The surface that the binder covered was a patch of loops and helix ends, with a tyrosine and a proline among basic and acidic side chains. It belonged to a bacterial GST N-terminal domain-containing protein, and the binder was an 89-residue minibinder. Every structure and every shift in binding described here was computed, not measured.

Target sequence: MSMLTLYVKTGCPYCAKVLAAVEELGLTIEEKNIADDAVAEELISLGGKRQVPYLVDSERSVAMYESDDIVDYLREHYGTNPMETEGETKPAHNGEEL

Starting binder: SIVERLMRKYRKYLESLSEKDREKAVEVVKRVEENVDYPPFEMYDDLFKLLIAYLRGEKGMEAFEEFLSGFDPETREKILRIVEEVLNR

Computed backbone of the complex, before any changes:
Amino acid sequence: MSMLTLYVKTGCPYCAKVLAAVEELGLTIEEKNIADDAVAEELISLGGKRQVPYLVDSERSVAMYESDDIVDYLREHYGTNPMETEGETKPAHNGEEL
Amino acid sequence: SIVERLMRKYRKYLESLSEKDREKAVEVVKRVEENVDYPPFEMYDDLFKLLIAYLRGEKGMEAFEEFLSGFDPETREKILRIVEEVLNR
């Protein structure tokens, strides 16, 4: 069961950017489209703005606007992709000493 | 506001434009904000950069068509019409 919800509008390329990241990460997300006025009102109640994309992560109690921030968030918290990992290499300077 | 945020962010670039050209860029953003209600700040940021590049002579109208190609037809047509009306008049 998905704990991720993304408020979108069909034809929004910023929403498409997030959905592409969701697919790349193999995540399941519930899409709610603000073409439905009830969904738009729900979005405004939750985030305060009629803007998409808007992510709600119920598991981590996080919500946010802005596609680049959402993508960064998803990759950071769900982005350990064992199956797709191929030498993403070096977290270069994780040489912080212990 | 969106306009105030953009003017602050791009202040250096706007100084290279005439006052008339700065007013055109601001007018486009205001009209889009009044007529299209879902796009995020990121959309306005991308649009404002294109407006500045266009007004500097670095890009033509086709850059707007390309940027807008990812949008639904209704939104694309609304924004393109606004851009054309303000920039070509």
């Amino acid at each position: 069961m998905s704990m991720l919800t993304l408020y979108v509008k069909t034809g929004c390329p910023y929403c498409a950017k997030v959905l592409a990241a969701v697919e790349e990460l193999g995540l399941t997300i519930e899409e709610k489209n603000i073409a439905d006025d009830a969904v738009a009102e729900e979005l405004i109640s939750l985030g305060g703005k009629r803007q998409v994309p808007y992510l709600v992560d119920s598991e981590r109690s996080v919500a946010m606007y802005e596609s680049d921030d959402i993508v960064d968030y998803l990759r950071e918290h769900y982005g350990t992709n064992p199956m797709e990992t191929e030498g993403e290499t070096k977290p270069a300077h994780n040489g912080e000493e212990l | 506001s969106i306009v105030e945020r953009l003017m602050r962010k791009y202040r250096k670039y706007l100084e290279s434009l005439s006052e008339k050209d700065r007013e055109k860029a601001v007018e486009v953003v205001k009209r889009v904000e009044e007529n299209v209600d879902y796009p995020p700040f990121e959309m306005y940021d991308d649009l404002f950069k294109l407006l500045i590049a266009y007004l500097r002579g670095e890009k033509g109208m086709e850059a707007f068509e390309e940027f807008l190609s990812g949008f639904d037809p209704e939104t694309r047509e609304k924004i393109l019409r606004i851009v054309e009306e303000v920039l070509n008049r």

At the start, binder D37 formed a salt bridge with target R50, while binder Y38 lay against target K9, C12 and V52. Binder P40, E42, M43, D46 and F71 gathered around target Y14, and E42 also reached target E66, S67 and D68. Each mutant was made from, and compared with, the parent sequence, meaning the best design up to that point.

The first mutant combined Y38->E, P40->N and G70->L. Besides its packing, Y38 had shared a backbone hydrogen bond with target V52; P40 had rested on target Y14, and G70 had grazed target G11 and P13. Together the changes had no clear effect on predicted binding. E38 formed a salt bridge with target K9, N40 kept the Y14 contact and hydrogen-bonded to the V52 backbone, and L70 met P13. These gains may have offset the lost aromatic packing. None of the changes was kept.

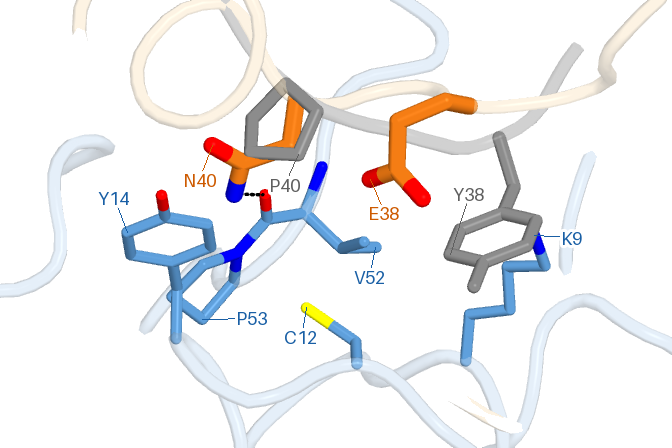
Y38->E and P40->N near target K9, Y14 and V52, with the old binder laid onto the new pose, old side chains gray, new ones orange and target residues blue. Throughout, dashed lines are the polar contacts of just the one model drawn; the text counts only contacts that most of the models share.

Next came F41->A, E42->K and G70->S. The F41 backbone had bonded to target E66, E42 had hydrogen-bonded to target S67 and D68, and G70 had been peripheral. With these swapped in, the design ended up a weaker predicted binder. No reliable pose emerged, but lysine plausibly could not replace a carboxylate at the start of a target helix, where backbone amides seek acceptors.

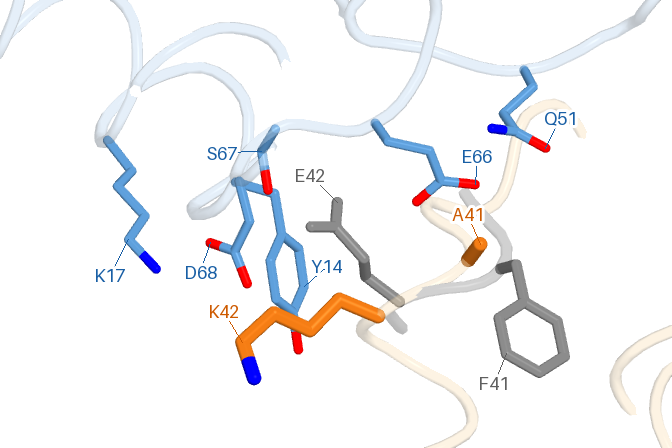
E42->K and F41->A beside target Y14, E66, S67 and D68.

Y38->R and F71->I replaced two aromatic rings, one lying on target K9, C12 and V52, the other on target P13 and Y14. The model said the pair greatly weakened the interface, and it could not place the binder with confidence. An arginine near target K9 and R50 may have been repelled, although its effect was not isolated.

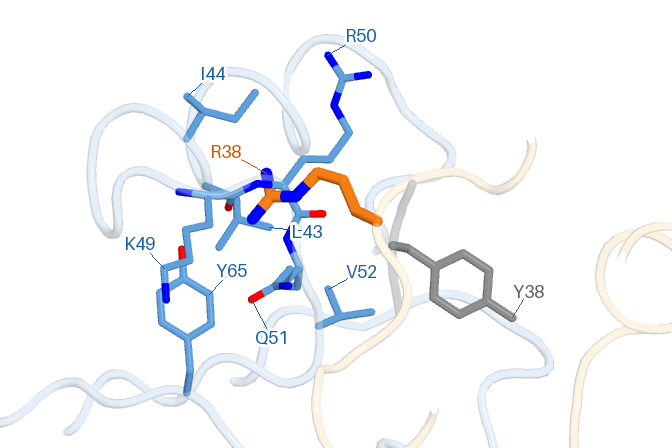
Y38->R near target K49, R50, Q51 and V52, with the mutant laid onto the earlier design's pose.

A53->R altered a position in the binder's third helix that had no lasting target contact. This variant was expected to leave the binder about as able to bind as before. R53, along with binder Y10 and Y13, now leaned on L98, the last residue of the target chain, but these contacts brought no evident benefit and the parent sequence stood.

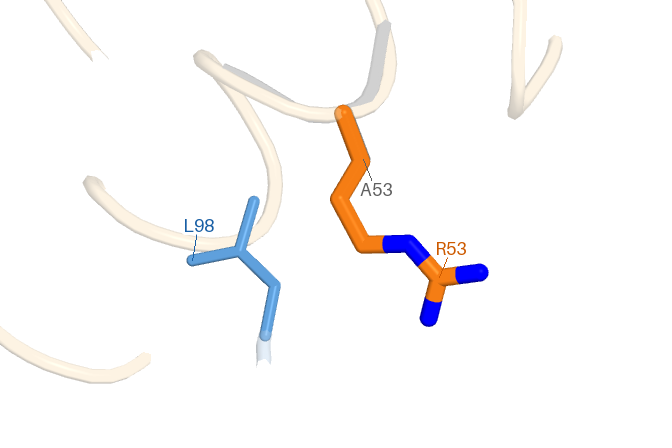
A53->R beside target L98, with the old binder laid onto the new pose.

P40->D, F71->Y and D72->F were tried together. P40 and F71 had both touched target Y14, and D72 had shared a backbone hydrogen bond with target G11. The computed verdict was probably a worse binder. Its pose was uncertain; burying a charge at position 40 was one possible cost, but either of the other changes could have contributed.

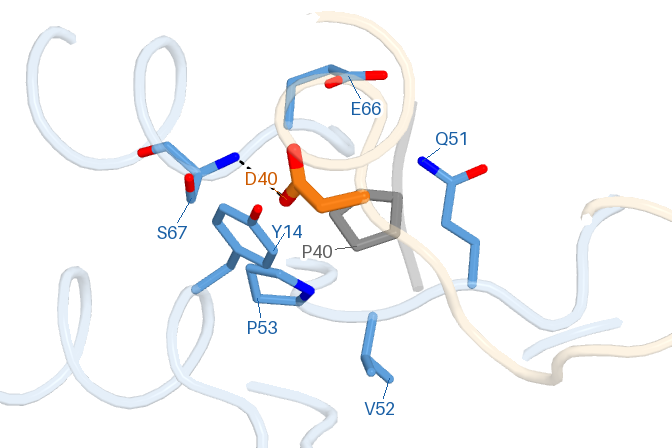
P40->D among target Y14, Q51, V52 and E66.

D37->E lengthened the partner of target R50, while F71->S removed the ring lying over target P13 and Y14. The pair left predicted binding essentially unchanged and was not carried forward. Position 37 traded its salt bridge for a backbone hydrogen bond to target K9, S71 only brushed the target, and binder Y38 shifted onto target I34, L43 and R50. Neither the salt bridge nor the F71 ring seemed indispensable in this arrangement.

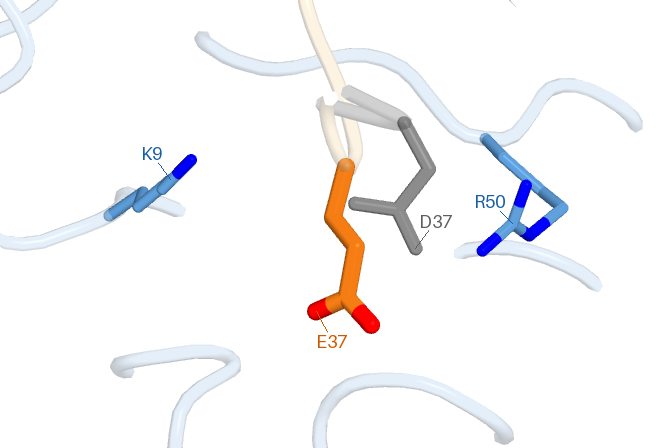
D37->E with target K9 and R50.

E42->Q and F71->V changed the glutamate bonded to target S67 and D68 and the phenylalanine on target P13 and Y14. With both in place, the binder came out far weaker in the prediction, with no dependable pose. Since serine had been tolerated at 71, suspicion fell on glutamine, which lacks the charge that suits the start of a helix.

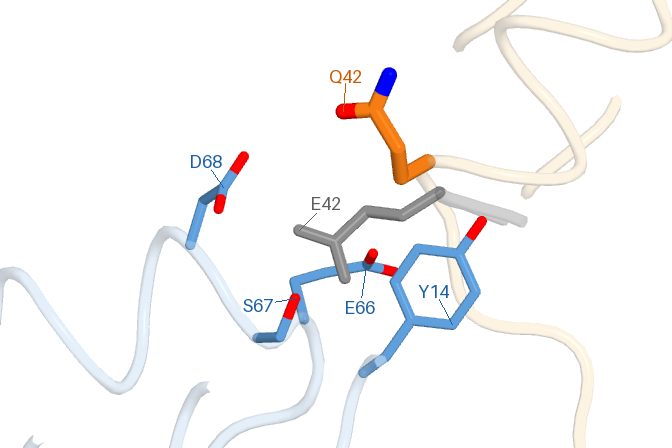
E42->Q facing target Y14, E66, S67 and D68.

P40->H, made alone, replaced the loop proline resting on target Y14. According to the model, it weakened the interface. The new contacts could not be trusted, but asparagine had been accepted here in the first mutant, so the bulk of histidine seemed a likelier cause than the loss of proline itself.

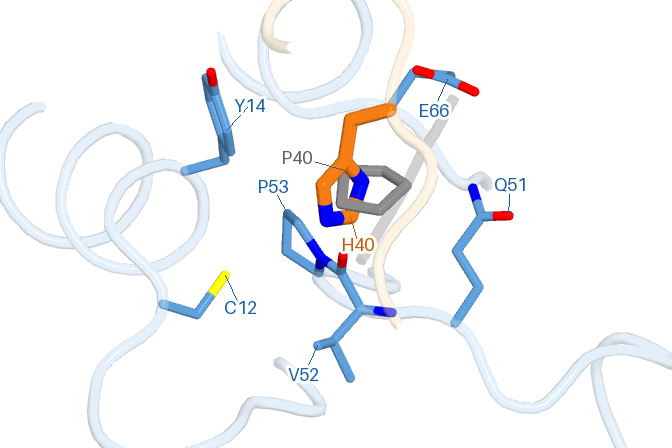
P40->H among target C12, Y14, V52 and P53.

Y38->R, E42->D and M43->R followed. Y38 had lain on target K9, C12 and V52, E42 had engaged target E66 through D68, and M43 had flanked target Y14. The variant was predicted to be far less able to bind, and its placement was unresolved. Aspartate may have been too short for the hydrogen bonds of glutamate, and both arginines put charge where uncharged side chains had packed.

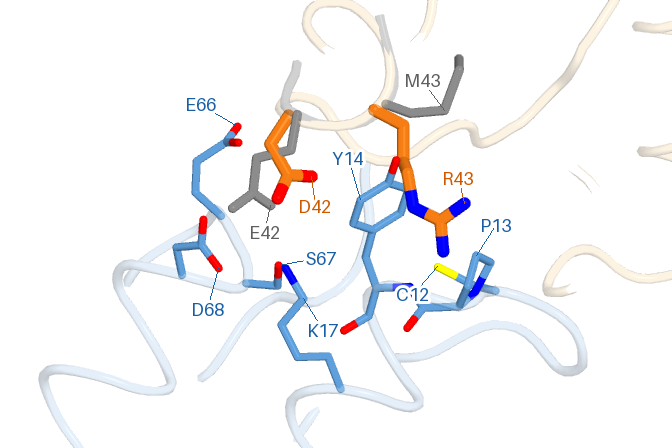
E42->D and M43->R near target Y14, K17, S67 and D68, with the mutant laid onto the earlier design's pose.

K30->R exchanged basic residues in the binder's second helix, at a site without a stable target contact. The prediction marked it as probably neutral, and it was set aside. Arginine did not engage the target either, and keeping the same charge presumably disturbed little.

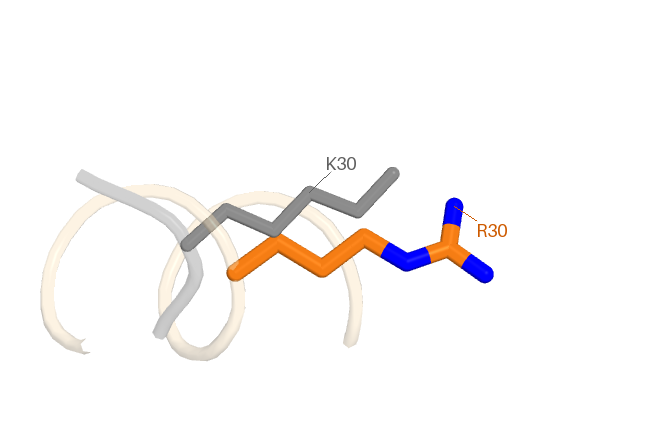
K30->R, with no target residue near enough to draw.

Y13->F removed a hydroxyl in the binder's first helix, and R89->Q neutralized its last side chain. Neither original residue had consistently touched the target. The pair improved predicted binding, and this mutant became the parent sequence. The new residues made no steady contacts either, so the interface offered no explanation for the gain.

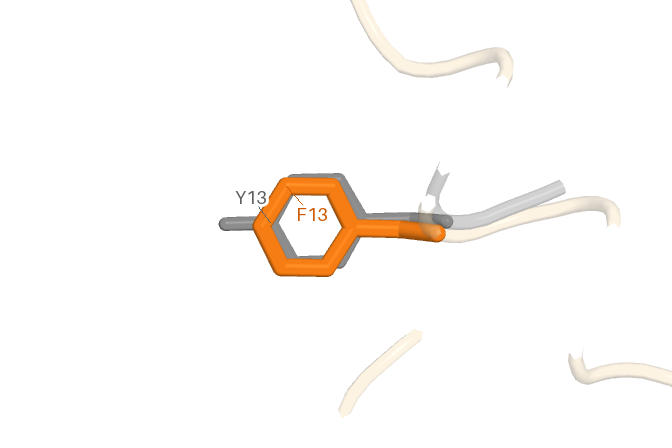
Y13->F, with no target residue within drawing range.

F41->Y, F67->D and F71->E were made on that new parent. F41 had skimmed target Q51 and E66, F67 had grazed target Y14, and F71 had covered target P13 and Y14. Swapping them in produced a far weaker predicted binder without a credible pose. Placing acids at two hydrophobic positions may have unsettled the binder's own packing as well as the surroundings of Y14.

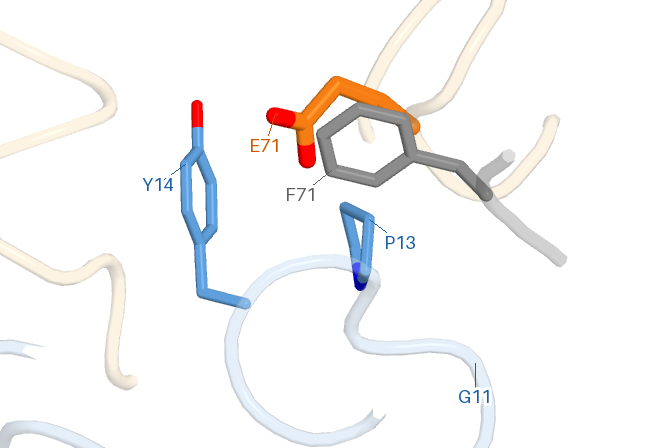
F71->E near target G11, P13 and Y14.

A53->R was then combined with E58->K and E84->K, all at positions lacking a persistent target contact. The model said this set greatly strengthened the interface, and all three changes joined the parent sequence. None of the new side chains held the target steadily, though binder Y38 moved from target K9 and C12 to target I34 and L43, and the backbone of binder D37 bonded to K9. The added positive charge may have suited a target that is acidic overall. A53->R had been neutral alone on an earlier parent, which pointed toward the lysines or the combination.

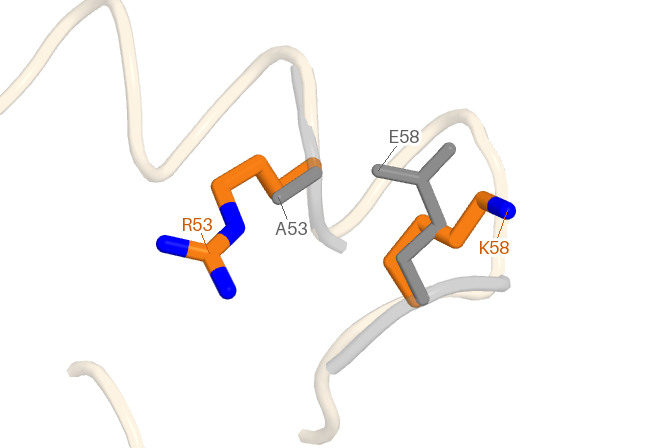
A53->R and E58->K, with no target residue close enough to show.

E42->Y changed only the glutamate that lay against target Y14 and hydrogen-bonded to the backbone of target S67 and D68. This variant was expected to be much less able to bind, and no convincing pose was found. Here position 42 was finally isolated. Despite the like charges of target E66 and D68 nearby, glutamate apparently had the reach and charge to cap that helix, which a bulky ring could not supply.

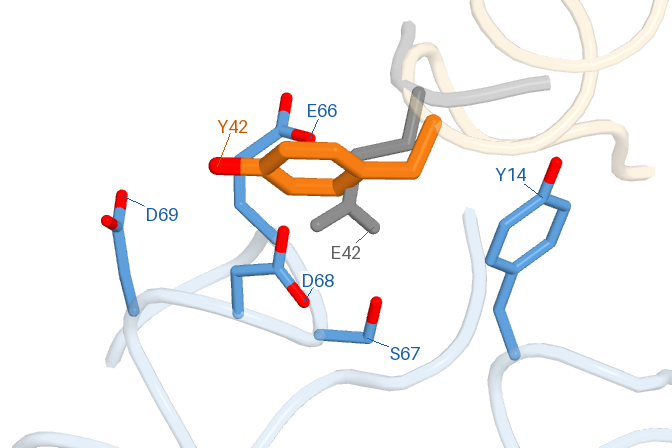
E42->Y beside target Y14, E66, S67, D68 and D69.

P39->L replaced a loop proline in glancing contact with target R50, Q51 and V52. It improved computed binding and was carried forward. L39 itself only brushed Q51, but binder D37 settled against R50 again and binder Y38 returned to target K9 and C12. Releasing the proline's backbone constraint may have let the loop seat its neighbors better.

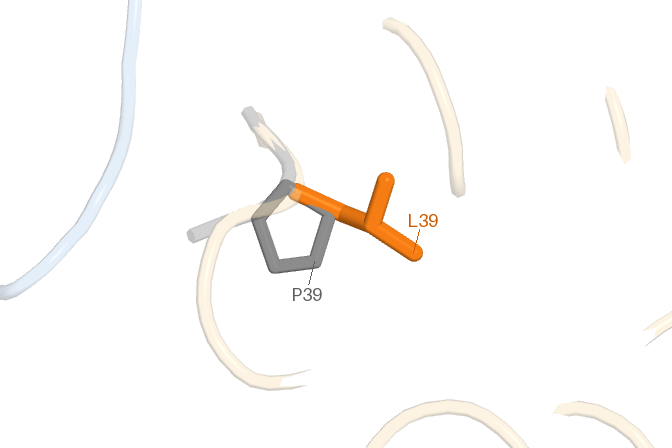
P39->L, with the old binder laid onto the new pose and no target residue close enough to draw.

F67->M altered a residue in the binder's fourth helix that only just reached target Y14. With methionine swapped in, the design was predicted to bind much like the parent sequence, which was retained. M67 made the same faint contact, suggesting that another hydrophobic side chain could fill this place.

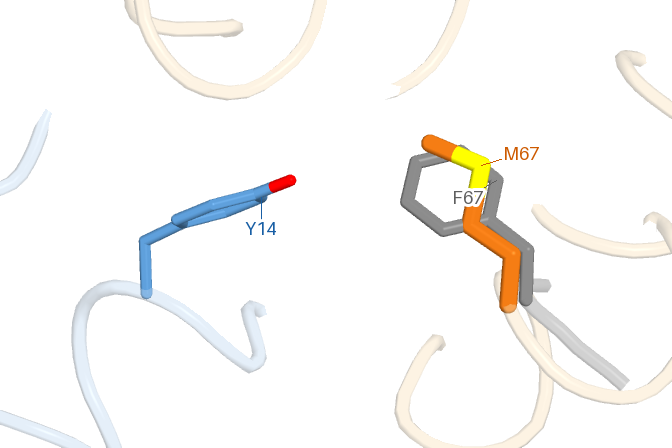
F67->M near target Y14.

F13->Y, L39->P and K58->E restored three starting residues. In the parent's model, F13 now rested on target L98, K58 hydrogen-bonded to the L98 backbone, and L39 grazed target Q51. The model said the reversal sharply weakened the interface. Y13 still touched L98 and added contacts with target E96, and P39 stayed marginal, but E58 and binder R56 both lacked the earlier bonds to L98. An acid at 58 was plausibly repelled by the target's acidic tail, though the three effects could not be separated.

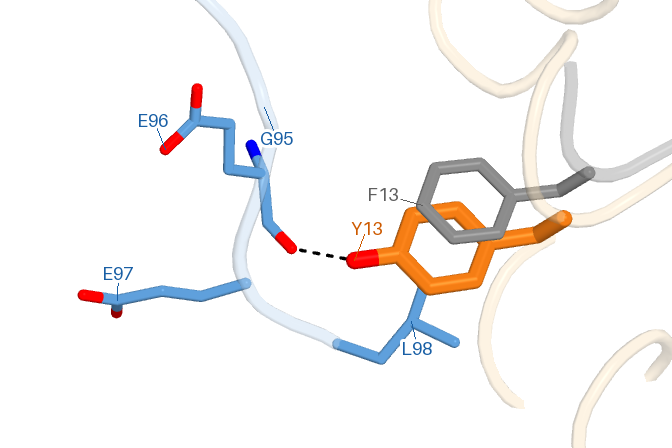
F13->Y beside target G95, E96, E97 and L98.

I52->F enlarged a residue in the binder's third helix that had no regular target contact. It was computed to be probably neutral and was not kept. F52 also stayed off the target, while binder R53 and R56 lost their contacts with target L98, a hint that individual contacts with the tail mattered little.

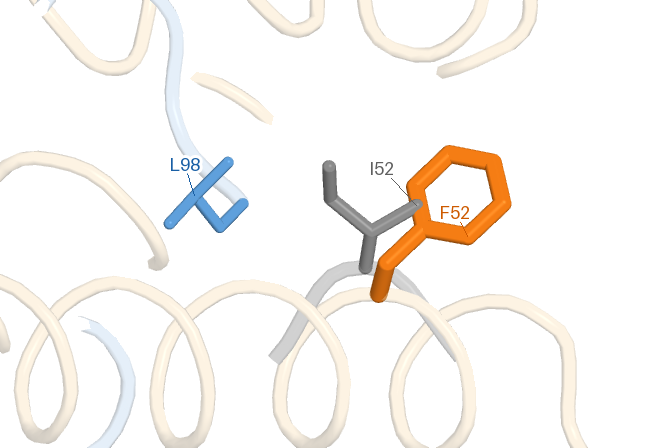
I52->F with target L98.

The best design overall was the one produced by P39->L. It carried Y13->F, P39->L, A53->R, E58->K, E84->K and R89->Q, and was predicted to bind far better than the starting binder, with a confidently modelled interface.

Final binder: SIVERLMRKYRKFLESLSEKDREKAVEVVKRVEENVDYLPFEMYDDLFKLLIRYLRGKKGMEAFEEFLSGFDPETREKILRIVKEVLNQ

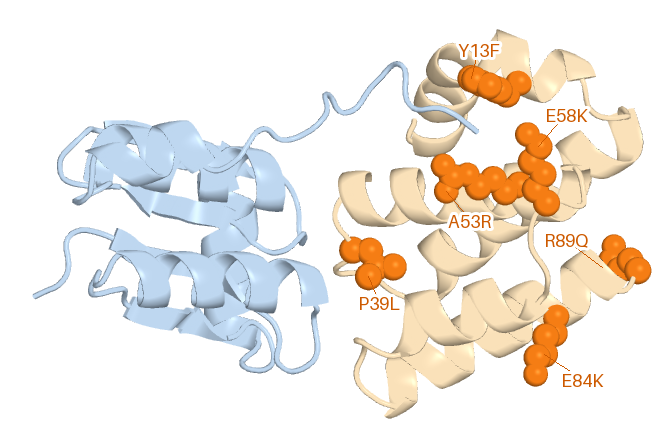
The whole final complex, with the target pale blue, the binder pale orange and the side chains that differ from the start as orange spheres.

The predictions favored, above all, a glutamate at binder position 42, hydrogen-bonded to the start of the target helix at S67 and D68. Every mutant that replaced it fared worse, although only tyrosine was tested alone. Around target Y14, the favored design kept a compact P40, a hydrophobic M43, a hydrogen-bonding D46 and an aromatic F71, though serine passed at 71 in one combination. In the binding loop it kept an acid at 37 facing target R50 and tyrosine at 38 against target K9, C12 and V52, with leucine preferred to proline at 39.

The predicted gains came from outside the main contacts. They favored a more positive binder, whose K49, R53, R56 and K58 joined Y10 and F13 around the target's tail at E97 and L98, although those contacts varied between models and no single one was shown to be responsible. The predictions argued against histidine at binder position 40 and, less certainly because the changes came in groups, against arginine at 38 or 43 and acids at 40, 58, 67 or 71.